The target is a DNA-binding transcriptional regulator of the HxlR family, from Sphingomonas. Its binding site is a largely helical surface, bordered by loops, where leucines and a tryptophan lie among small polar residues.

Target sequence: MSEAAAIDPAISADDPLEPLEGRWVLRILICLNAGAHRFADLRSAIPRVSANILTDRLRTLECAGLVERRYLPAPYASHVYALTEVATSLKTTLDGLASWRASQSKMSIPSRRPGKEQSR

The starting design is an 88-residue minibinder that meets the target with two helices: HSSSSSSEEEDEEIERAINALIDIGLALNLLFRRARSSSSSESSQRKLRRLFREFAESLDEIARKNSRRLSRKAFRRLRRFRRLVRSA

Predicted starting complex, target first:
Amino acid sequence: MSEAAAIDPAISADDPLEPLEGRWVLRILICLNAGAHRFADLRSAIPRVSANILTDRLRTLECAGLVERRYLPAPYASHVYALTEVATSLKTTLDGLASWRASQSKMSIPSRRPGKEQSR
Amino acid sequence: HSSSSSSEEEDEEIERAINALIDIGLALNLLFRRARSSSSSESSQRKLRRLFREFAESLDEIARKNSRRLSRKAFRRLRRFRRLVRSA
């Protein structure tokens, strides 16, 4: 009796964590792990996030001490969001997760066919 | 003794952040378990296990820094999560 059905709906091509409530939190953390971002830059880097959702999630992360708002003086004269010192413990994990995800996506490949030698 | 009504909103936000981090940790555990049962490469299994354990350590640190502001429900979820980490 074998029930080896391919049941892997949780591993989607887009994001294996897509069904989870924390998916926006994860994406924000990954972006800020690469560097501080303005609000508009985060929106551009996270497709499909609405301004309301991004505002709410950033506030949540600020309250938990994972994200802080900084003011950049001229020439930017604008606020950016950055990971805090508390979030430093996540940095290595976020780096590793991003690298692992990239290696999984890249696996799919057109195999390289060996050249066939032709004596003509 | 001390009471601060303005911090109730902060407590709710901190709770939501911790719950979101726990969700990420549970997803990492699920990916790790699937890699073990589907005979993924040993290299992939070891990497997922390391990421899961490193994330768990970070989550514990963040939870400790916020421990006085977390609900019993959040502590119960954290305790269950820690048990999964120890068994990995």

All structures and binding outcomes described here come from computational prediction, not measurement.

## Variant 1: R34P

Benchmarked against the starting design, the R34P variant ranks lower for predicted binding. Binder R34, late in helix 1, rests against target A10, whereas the proline variant cannot be placed reliably. Proline removes a long side chain and a backbone hydrogen-bond donor, so it may disturb both contact and helix.

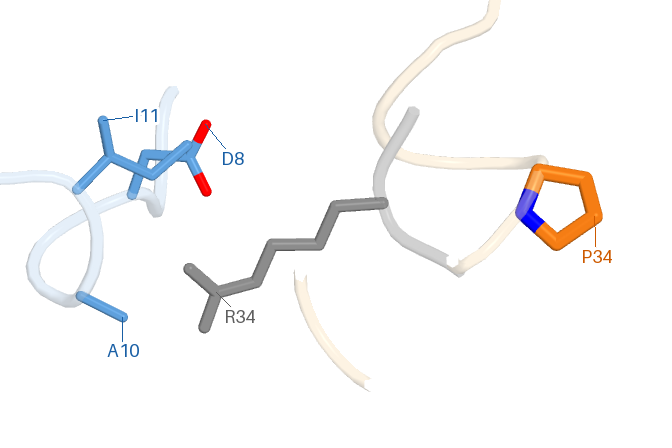
R34P overlaid on the earlier pose near target D8, A10 and I11, with the old side chain gray, the new one orange and target residues blue. Here and below, any dashes link polar atoms that lie close in one sampled model; some don't hold up in repeat predictions, and the text doesn't count them.

## Variant 2: I62P

Adding I62P to the binder is expected to make binding weaker. Binder I62, in helix 2, touches target L66 and L90. No dependable complex emerges with proline, which probably sacrifices this nonpolar contact and distorts the helix.

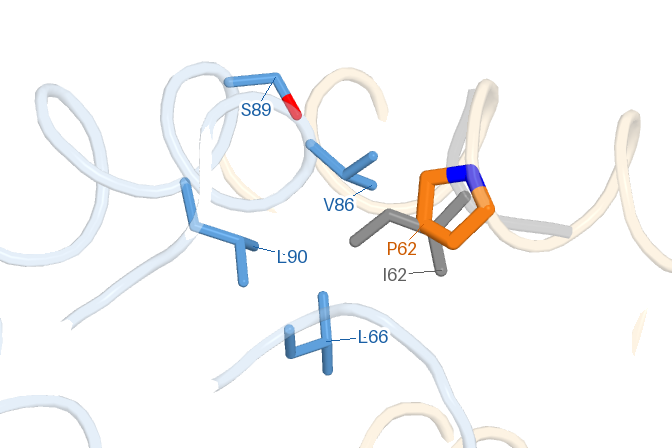
I62P overlaid on the earlier pose near target L66, V86, S89 and L90.

## Variant 3: F55A

The F55A variant is predicted to lose affinity. The ring of binder F55, in helix 2, lies against target L90 and T93. The variant's placement is uncertain, but a methyl group is unlikely to cover the same surface.

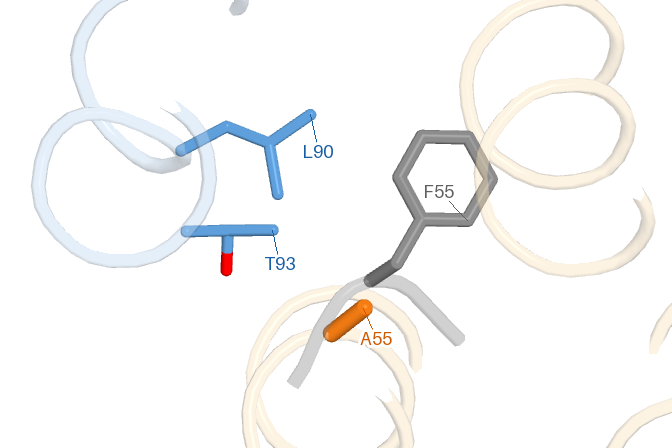
F55A beside target L90 and T93.

## Variant 4: E13D and A27M

The binder bearing E13D and A27M is modelled to stick about as well as the starting design. In helix 1, the shorter D13 still touches target T60 and C63, losing both a hydrogen bond to T60 and a close approach to the like-charged D56. Binder M27 exchanges target L17 and L20 for P16 and L26. Gains and losses may cancel, and neither substitution is kept.

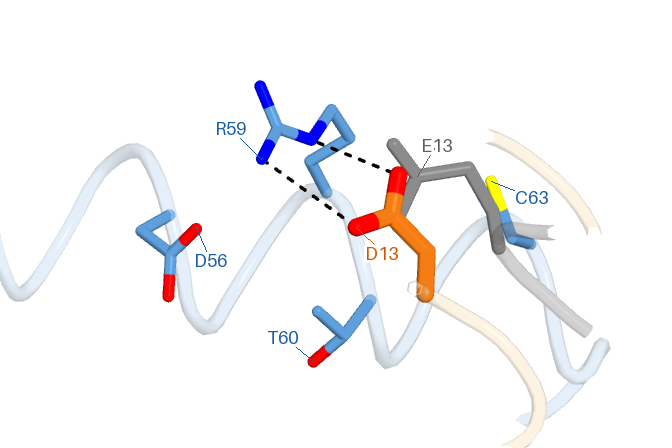
E13D beside target D56, R59, T60 and C63.

## Variant 5: A27I

A27I pushes predicted binding downward. Binder A27 sits against target L17 and L20, while isoleucine leaves the binding geometry unresolved. Because methionine is tolerated alongside E13D, branching near the backbone is a likelier cause than size alone.

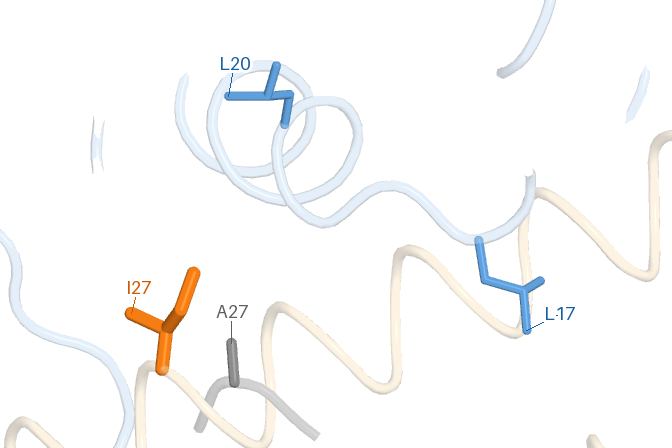
A27I beside target L17 and L20.

## Variant 6: E54K

In silico, the E54K variant's affinity is roughly on par with the starting design. Either side chain in helix 2 only grazes target T92 and T93, with lysine also brushing S89, which may explain why reversing the charge matters little. Elsewhere, binder S44 gains a hydrogen bond to target W100, binder E13 loses its bond to target T60, and binder I62 trades target L90 for V86. The substitution is not retained.

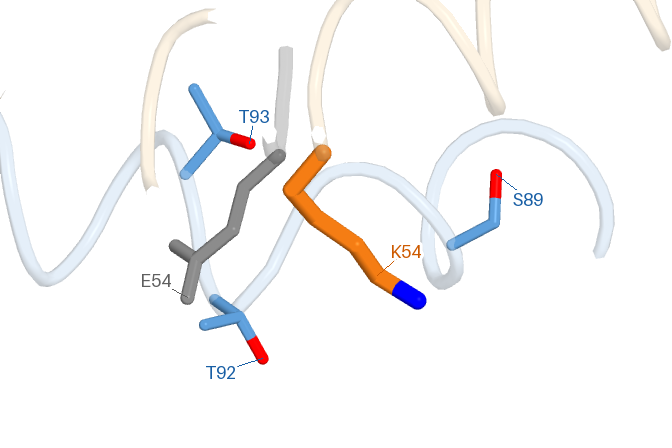
E54K beside target S89, T92 and T93.

## Variant 7: I14V and A20G

Compared with the starting design, the variant with I14V and A20G ranks lower for computed binding. In helix 1, I14 contacts target C63 and A64, and A20 contacts target V25. The variant has no well-defined placement. Both substitutions trim nonpolar surface, and glycine may loosen the helix, so either could be responsible.

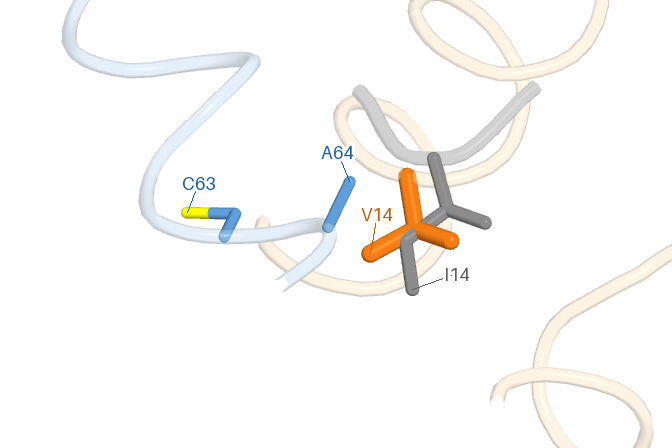
I14V beside target C63 and A64.

## Variant 8: D23E and L48A

Introducing D23E and L48A is expected to weaken binding. Binder D23, in helix 1, lies near the like-charged target E21, while L48, in helix 2, leans on target W100. The new contacts are uncertain. Glutamate may preserve the repulsion and alanine may uncover the tryptophan, but their effects cannot be separated.

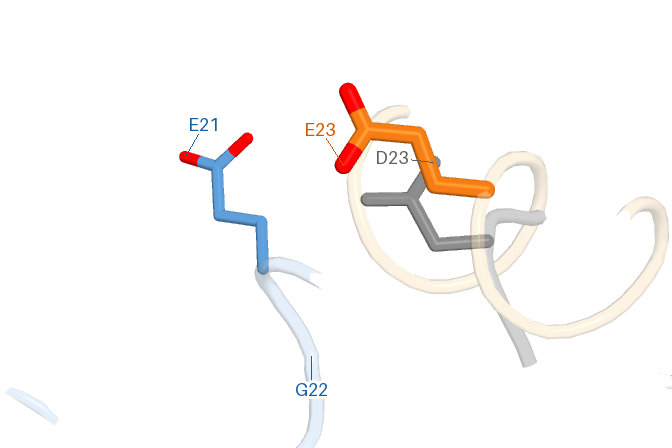
D23E overlaid on the earlier pose near target E21 and G22.

## Variant 9: R34E and L51Y

The variant with R34E and L51Y is predicted to lose affinity. Binder R34 touches target A10, and L51, in helix 2, nestles against target G96, L97 and W100. With no trustworthy arrangement for the variant, crowding by tyrosine and the charge reversal both remain possible causes.

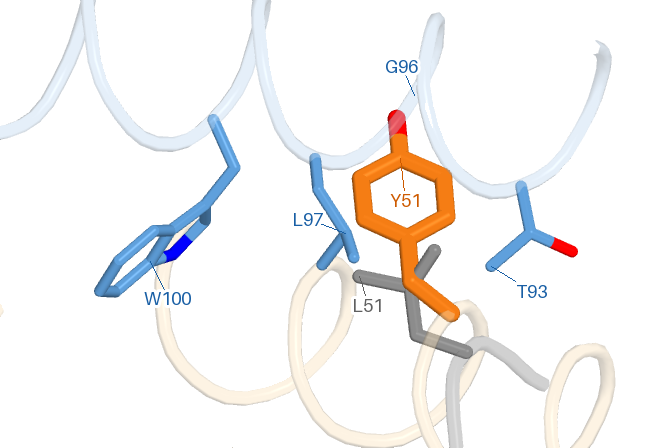
L51Y beside target T93, G96, L97 and W100.

## Variant 10: K47R

The binder bearing K47R is modelled to hold the target less well than the starting design. Binder K47, in helix 2, hydrogen-bonds to target S99 and lies against W100, but arginine's contacts cannot be assigned. Since the charge is conserved, its broader end group may fit poorly.

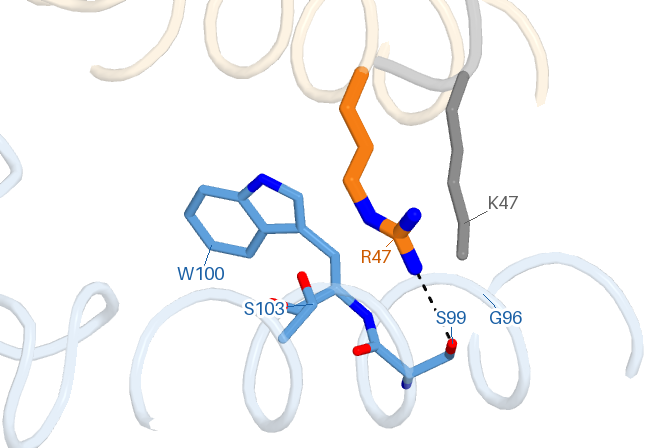
K47R beside target G96, S99, W100 and S103.

## Variant 11: L48R

L48R moves predicted binding downward. Binder L48 offers a compact nonpolar surface to target W100, whereas the variant finds no convincing fit. Arginine can stack on tryptophan, but its length and charge may be hard to accommodate here. The starting design remains the best design so far.

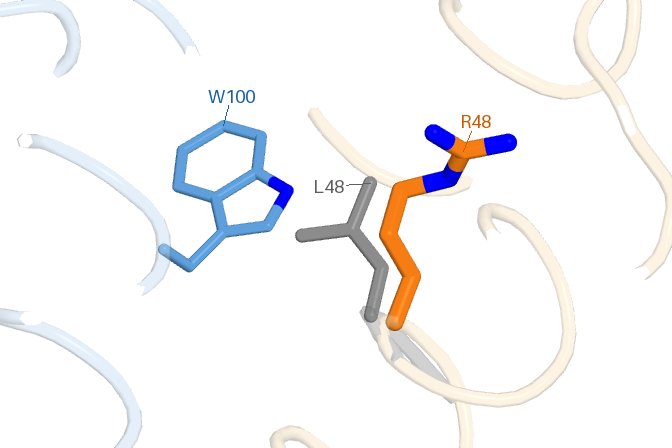
L48R overlaid on the earlier pose near target W100.

## Variant 12: A17L and E54T

With A17L and E54T, computed affinity improves greatly over the starting design. Binder A17, in helix 1, scarcely reaches target T60 and A64, but leucine settles against target L66 and V86. Binder T54 only skims target T93.

The binder also shifts. Its R16 now contacts target C63 and hydrogen-bonds to that residue's backbone, its I24 meets target L29, and its E13 leaves target T60 and C63. Added nonpolar burial is a plausible explanation, although neither substitution is tested alone. Both are carried forward.

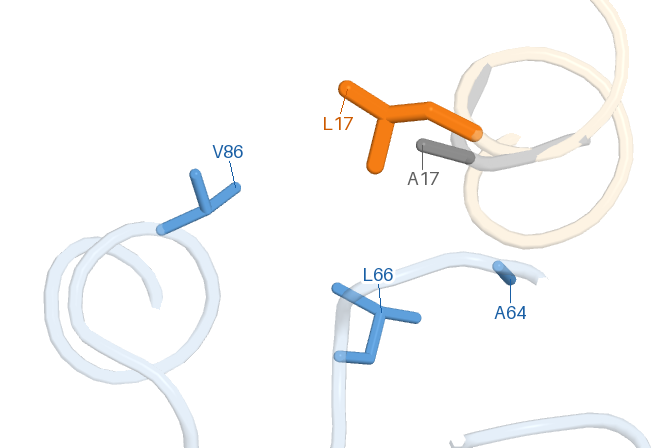
A17L near target A64, L66 and V86, with the old binder overlaid on the new pose.

## Variant 13: L31M and L48I

Against the best design so far, the variant with L31M and L48I ranks far lower for predicted binding. Binder L31, in helix 1, spans target L17, L20 and W100, and binder L48 also touches that tryptophan. Neither replacement can be located with confidence. Both remain nonpolar, suggesting that shape matters at one or both positions, and the leucines stay.

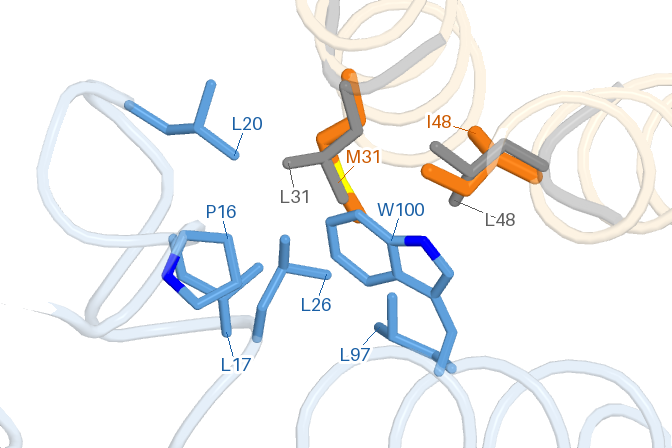
L31M and L48I overlaid on the earlier pose near target P16, L17, L20, L26, L97 and W100.

## Variant 14: K47Q

Adding K47Q to the best design so far is expected to make binding much tighter. Lysine and glutamine both rest on target W100, so the contacts do not explain the gain. A shorter, neutral side chain may be easier to shield from water, which would also fit arginine's earlier loss. K47Q is carried forward.

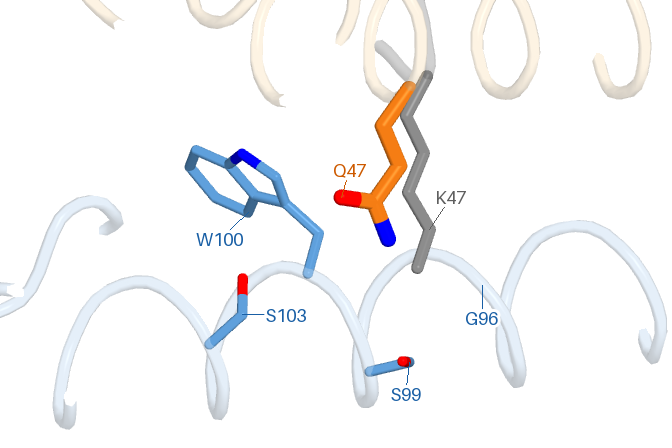
K47Q beside target G96, S99, W100 and S103.

## Variant 15: L17Y and L48A

The variant with L17Y and L48A is predicted to lose much affinity relative to the best design so far. Binder Y17 keeps target L66 and V86 and adds A64, while binder A48 still touches target W100. However, binder L21 parts from target L66, binder T54 loses a contact with target T92, and the backbone of binder F55 loses its hydrogen bond to target T93. Tyrosine may wedge the surfaces apart, or alanine may give too little support. Neither is kept.

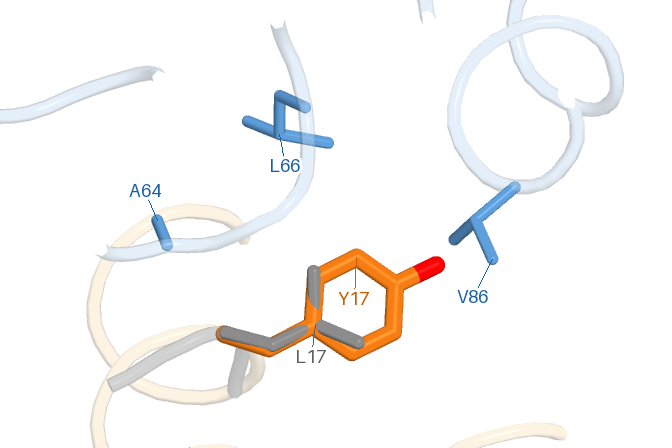
L17Y beside target A64, L66 and V86.

## Variant 16: S38A

The binder bearing S38A is modelled to stick about as well as the best design so far. Neither residue at this helix 1 position makes a lasting target contact, so the hydroxyl appears dispensable. The substitution is not adopted.

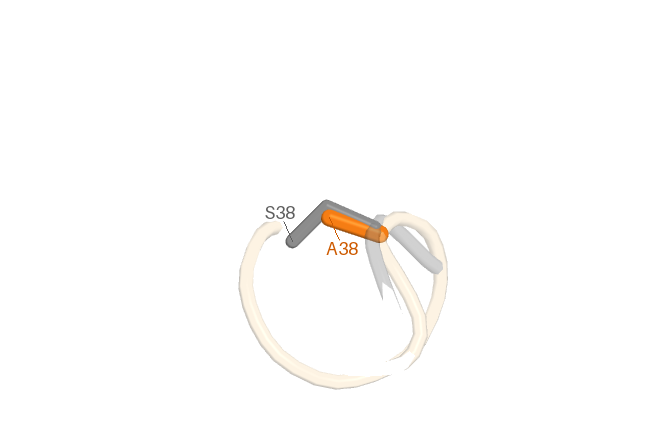
S38A, with no target residue close enough to be drawn.

## Variant 17: R34G and F55A

Together, R34G and F55A push predicted binding far below that of the best design so far. Binder R34 lies against target P19 and hydrogen-bonds to its backbone, and glycine does neither. Binder A55 keeps its backbone hydrogen bond to target T93 but loses the ring's packing against L90 and T93. A new contact between binder L28 and target L26 apparently cannot compensate. F55A is unfavorable alone in the starting design, though its share here is unknown. Neither substitution is kept.

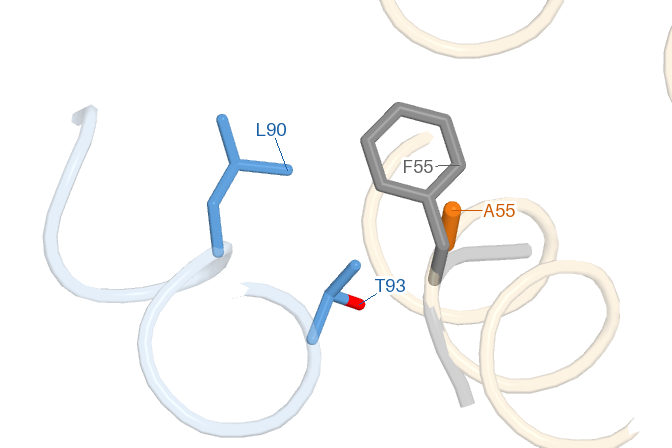
F55A beside target L90 and T93.

## What the target wants from a binder

The best design overall is variant 14, which carries A17L, K47Q and E54T and is predicted to bind far better than the starting design.

Final sequence: HSSSSSSEEEDEEIERLINALIDIGLALNLLFRRARSSSSSESSQRQLRRLFRTFAESLDEIARKNSRRLSRKAFRRLRRFRRLVRSA

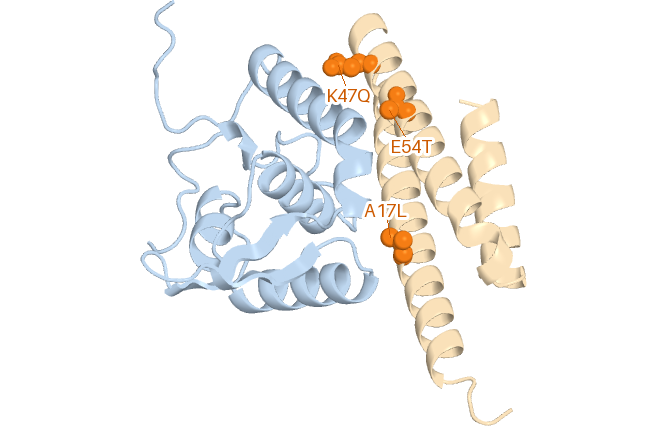
The final complex, with the target pale blue, the binder pale orange and the side chains from A17L, K47Q and E54T as orange spheres.

The predictions favor a continuous nonpolar face across both binder helices. Binder L17 and L21 cover the patch formed by target L66, V86 and L90, while binder I24, L28 and L30 meet target L29, L97 and L20, respectively. Binder L51 and the aromatic F55 line the target helix from L90 to L97. Around target W100, the favored binder residues are leucines at 31 and 48 and a neutral glutamine at 47.

Polar side chains complete this face. Binder R16 and R34 hydrogen-bond to the target backbone at C63 and P19, binder S44 bonds to target W100 and Q104, and binder T54 rests on target T92.

The predictions disfavor proline at helical binder positions 34 and 62, isoleucine at 27, arginine at 47 or 48, and alanine at 55. Less certainly, because the evidence comes from paired substitutions, they also disfavor tyrosine at 17 or 51 and reshaping or shrinking the leucines that meet target W100.